The target is pyrroline-5-carboxylate reductase from Pseudomonadota.

Target sequence: MTLGFIGTGTIAEAIIDGLAGTAHPVSAILVSPRNADIAARLAERHAHVRIADGNQAVIDGADTVFLAVRPQIAAEVLGALRFRAGQQVVSLIAATSAETLRGWVGPDVTLTQAIPLPFVAQQQGVTAVFPPTPQVMALFDALGTAVPISTQAEYELAGVGSALMGTFFGLLETASGWLAGQGMAPEAARSYVESLVGSVTDVARRHPDRELSVLRADHSTAGGINEQLHAQFTAQGGSTALAHAMQSVLARISGQGTSPER

Starting nanobody, numbered sequentially along the chain: EVQLVESGGGLVQPGGSLRLSCAASGFTLSNMIQAWYRQAPGKGRELVAGITIKGTTYYADSVKGRFTISRDNAKNTLYLQMNSLRPEDTAVYYCAADSDIFAFNESDWHWGQGTLVTVSS

All structures and outcomes described here are computed predictions, and none has been checked by experiment.

## Variant 1: T57R/F102E

T57R/F102E lowers predicted affinity relative to the starting design, which remains the incumbent. The binder's Phe102, in CDR3, normally nestles among target Met1, Leu19, His24, Pro25, Val26 and Leu139, while its Thr57, in CDR2, only grazes target Pro148. The variant cannot be placed reliably. Burying glutamate's charge in a mostly nonpolar pocket is a likely cost, although the arginine may contribute.

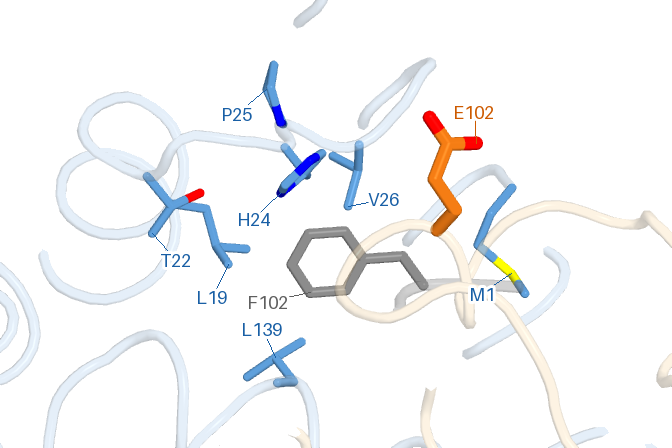
F102E, with the old side chain in gray, the new one in orange and target residues, including Leu19, His24 and Val26, in blue. Dashes in these pictures mark polar contacts in a single prediction; the discussion ignores those that don't recur across predictions.

## Variant 2: T52K/K54H

The CDR2 pair T52K/K54H brings a large predicted loss. In the incumbent, Thr52 lies against target Met137 and hydrogen-bonds to target Asp141, and binder Lys54 bonds to the target backbone at Asp141 and Gly144. No dependable pose emerges for the variant. Lysine might seem a good partner for aspartate, but it may be too long for threonine's place, and histidine may fall short of the backbone.

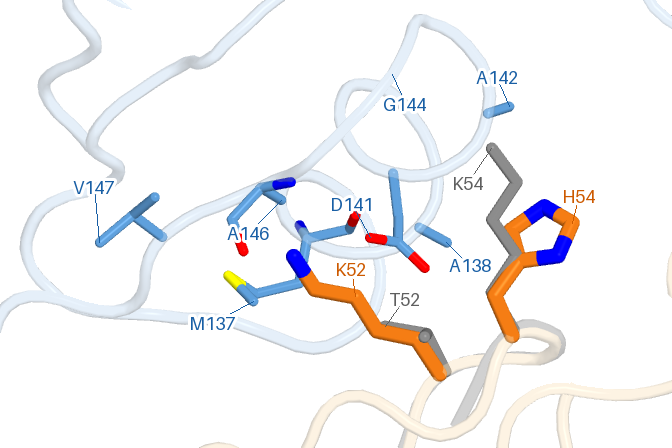
T52K/K54H overlaid on the incumbent's pose, near target Met137, Asp141 and Gly144.

## Variant 3: T57A/W109F

T57A/W109F is predicted to be tolerated, but it offers no clear gain and is not kept. Binder Ala57 grazes target Pro148 as threonine does. In CDR3, the smaller Phe109 gives up tryptophan's packing against target Pro134 and Gln135, while binder Phe102 trades target Met1 for Ala142. The tryptophan's contacts thus appear dispensable in this setting.

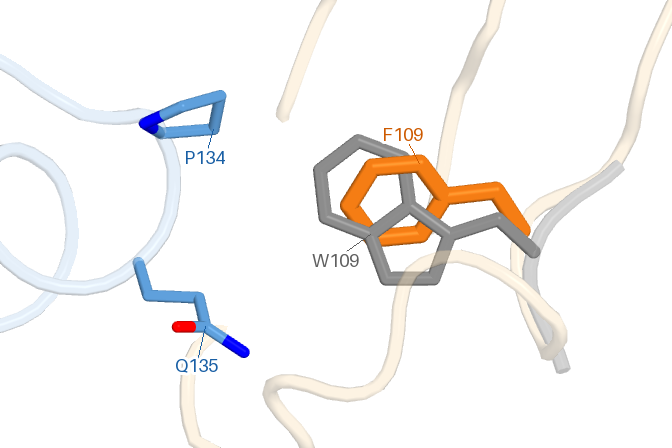
W109F beside target Pro134 and Gln135.

## Variant 4: Y58A/Y59R

With Y58A/Y59R, predicted affinity is far lower. The binder's Tyr58, in CDR2, spreads across target Pro132, Thr133, Pro134, Met137 and Pro148, whereas its neighbor Tyr59 hardly reaches the target. The variant has no trustworthy pose. Alanine would leave that largely nonpolar patch uncovered, a plausible cause that cannot be separated from the arginine's effect.

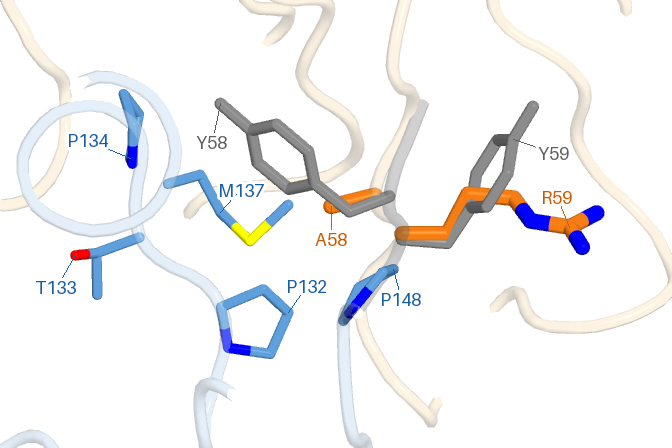
Y58A/Y59R superimposed on the incumbent's pose, with target Pro132, Pro134, Met137 and Pro148.

## Variant 5: K54Y/Y58P

K54Y/Y58P underperforms in silico by a wide margin. It removes both the lysine that bonds to the target backbone and the ring that covers the patch around target Pro134, and its placement is uncertain. Proline also restricts the binder's backbone and lacks an amide hydrogen, so it may distort CDR2.

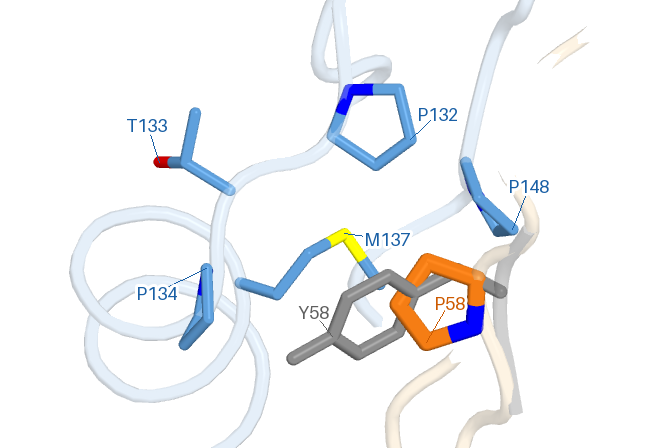
Y58P laid onto the incumbent's pose, facing target Pro132, Pro134 and Met137.

## Variant 6: T52Y/F102Y

T52Y/F102Y is predicted to be severely damaging. No convincing complex forms in the model, so only the old contacts offer clues. Binder Thr52 fits closely against target Met137 and Asp141, where a bulky ring could clash. The mutation at binder position 102 adds only a hydroxyl, but this pair alone cannot apportion the blame.

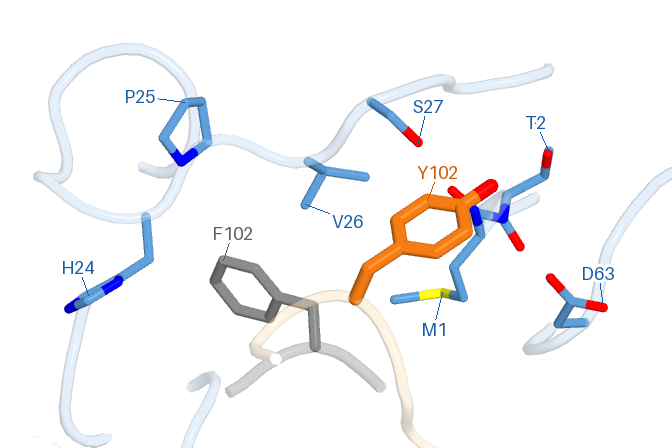
F102Y overlaid on the incumbent's pose, near target Met1, His24, Pro25 and Val26.

## Variant 7: T52S/F102V

A large predicted loss follows T52S/F102V. Both side chains shrink, and the binding mode is unresolved. Serine keeps a hydroxyl for target Asp141 but lacks threonine's methyl group, while valine probably cannot fill the pocket around target Leu19 and Val26. Even conservative-looking mutations can remove useful packing surface.

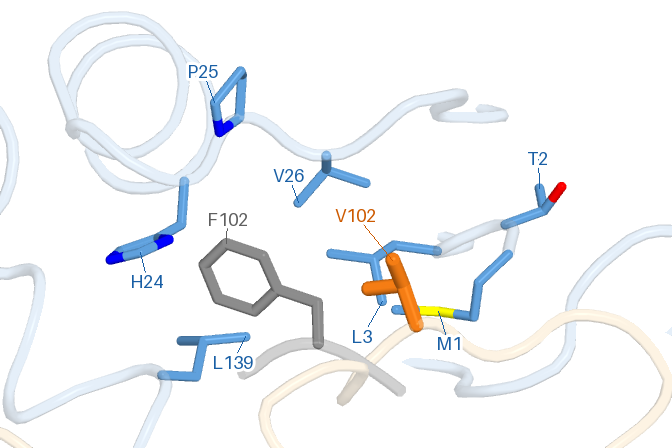
F102V set onto the incumbent's pose, with target His24, Val26 and Leu139.

## Variant 8: I53L/Y59P

Predicted affinity is essentially unchanged by I53L/Y59P, and the incumbent stays. Both CDR2 positions are peripheral. Binder residue 53 skims target His24 before and after, and residue 59 keeps a faint contact with target Pro132 while losing one with Ser150. There seems to be little here to disrupt.

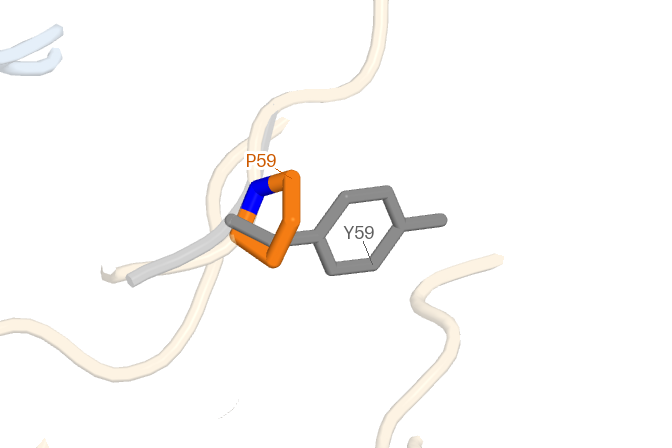
Y59P, with no target residue close enough to be drawn.

## Variant 9: I33T/T57L

I33T/T57L is inferior by the score. The binder's Ile33, in CDR1, rests on target Ala138, whereas its Thr57 has only marginal contact. A smaller, more polar threonine may cover the alanine less well, but without a reliable pose neither mutation can be singled out.

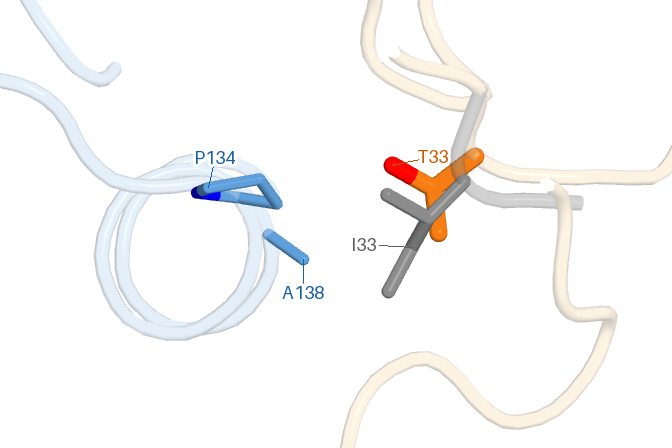
I33T next to target Pro134 and Ala138.

## Variant 10: Y58W/F104Y

Y58W/F104Y gives much lower predicted affinity. The incumbent's Phe104, in CDR3, sits against target Thr64, Gln88 and Gln135, and its Tyr58 covers the proline-rich patch. Both replacements stay aromatic, yet the variant finds no settled orientation. Either the wider indole or the added hydroxyl may be hard to accommodate.

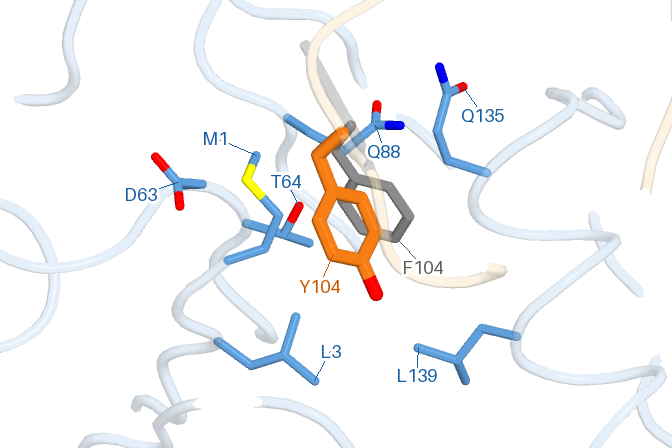
F104Y among target Thr64, Gln88, Gln135 and Leu139.

## Variant 11: Y58N/F102H

By the score, Y58N/F102H is far inferior. It puts smaller, more polar side chains at the binder's two broad packing sites, one facing target Pro134 and the other target Val26. Poorer hydrophobic burial is a reasonable inference, though the new contacts cannot be established.

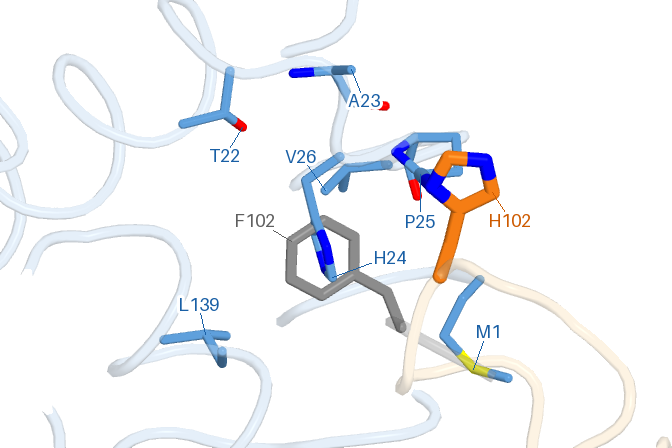
F102H near target Met1, His24, Val26 and Leu139.

## Variant 12: F102Y/A103N

F102Y/A103N produces a large predicted gain and becomes the incumbent. Binder Tyr102 retains packing with target Leu19, His24, Pro25 and Val26, contacts Leu3 in place of Met1 and Leu139, and adds a hydrogen bond to the His24 backbone. Binder Asn103, like the alanine before it, only brushes target Met1 and Gln135.

A ring that fills the pocket while the residue also satisfies a backbone polar group is an appealing explanation, but asparagine could help by shaping CDR3. Since variant 6 also carries F102Y, its loss now points toward T52Y, unless Tyr102 depends on Asn103.

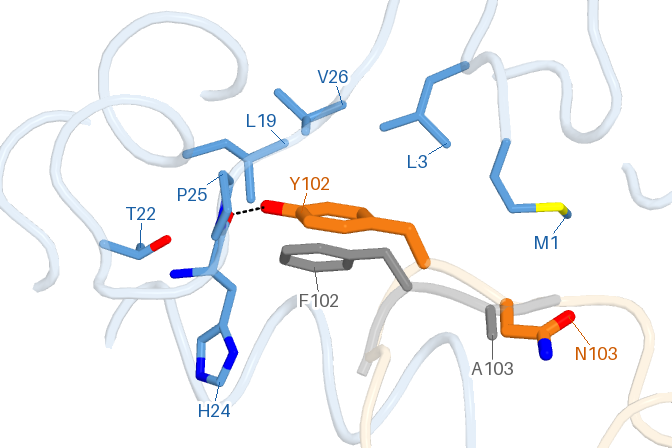
F102Y/A103N with target Leu3, Leu19, His24, Pro25 and Val26.

## Variant 13: T56K/Y58M

Against the new incumbent, T56K/Y58M is predicted to be highly damaging. Binder Thr56, in CDR2, normally joins Thr52 in hydrogen-bonding to target Asp141, and binder Tyr58 covers the adjacent patch. The variant has no credible pose. A long, flexible lysine may fail to reproduce threonine's short-range bond despite its complementary charge, although the tyrosine ring is lost too.

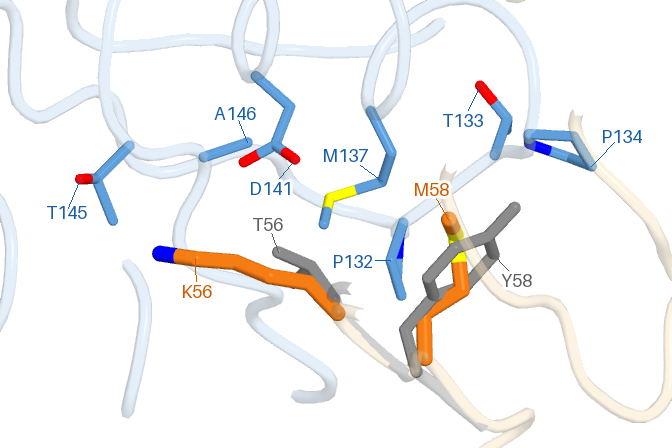
T56K/Y58M superimposed on the incumbent's pose, near target Pro134, Met137 and Asp141.

## Variant 14: T57I/Y58M

T57I/Y58M outperforms the incumbent in silico and replaces it. Binder Met58 keeps the packing with target Pro132, Thr133, Pro134 and Met137 but loses Pro148, which binder Ile57 merely grazes, as threonine did. Binder Thr52 gains contact with target Ala138.

Flexible methionine may mold to the patch, and isoleucine may steady the local strand, but the contacts do not reveal which matters. Methionine is evidently acceptable here, making T56K the likelier culprit in variant 13.

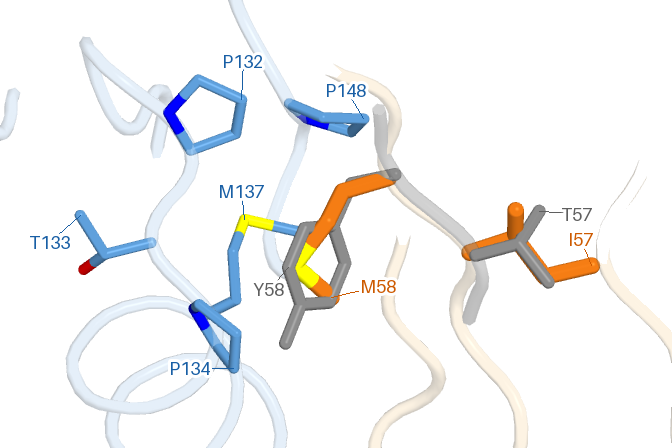
T57I/Y58M facing target Pro132, Pro134, Met137 and Pro148.

## Variant 15: I57A/M58Y

Predicted affinity is lower with I57A/M58Y, so the incumbent stands. The restored binder Tyr58 regains target Pro148, and binder residue 57 remains marginal. Elsewhere, binder Thr52 loses target Ala138, and framework Asp61 loses target Ser150. This suggests that positions 57 and 58 together influence how the surrounding binder surface settles.

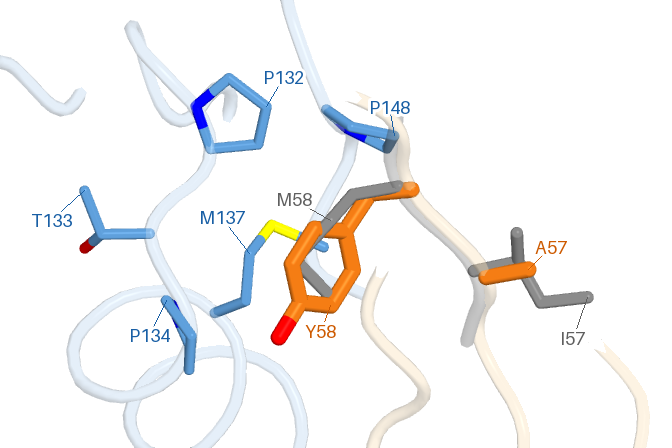
I57A/M58Y beside target Pro132, Pro134, Met137 and Pro148.

## What the predictions favor

The best design is variant 14, which carries T57I/Y58M/F102Y/A103N. Its predicted affinity is far higher than that of the start, and its interface is modelled with confidence.

Final sequence: EVQLVESGGGLVQPGGSLRLSCAASGFTLSNMIQAWYRQAPGKGRELVAGITIKGTIMYADSVKGRFTISRDNAKNTLYLQMNSLRPEDTAVYYCAADSDIYNFNESDWHWGQGTLVTVSS

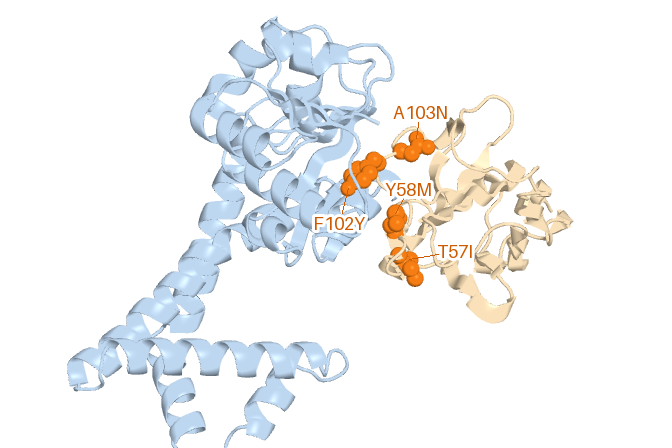
The whole final complex, with the target in pale blue, the binder in pale orange and the T57I/Y58M/F102Y/A103N side chains as orange spheres.

In CDR3, the predictions favor an aromatic residue at position 102 for the target pocket around Leu19, His24 and Val26, best as tyrosine paired with Asn103. Binder Phe104 packs nearby and, in the final model, makes backbone hydrogen bonds to target Gln88 and Gln135.

In CDR2, they favor keeping Thr52, Lys54 and Thr56 as a hydrogen-bonding cluster around target Asp141. Binder position 58 suits a sizeable hydrophobic side chain over target Pro132, Pro134 and Met137, best as methionine paired with Ile57. Binder Ile33 and Leu47 add nonpolar contact around target Pro134, while binder positions 53, 59 and 109 show some latitude.

The changes to avoid, judging from paired mutations, are charge or reduced bulk at binder position 102, small residues or proline at 58, enlarging the rings at 58 and 104 together, and replacing the residues that hold target Asp141, even with an oppositely charged lysine.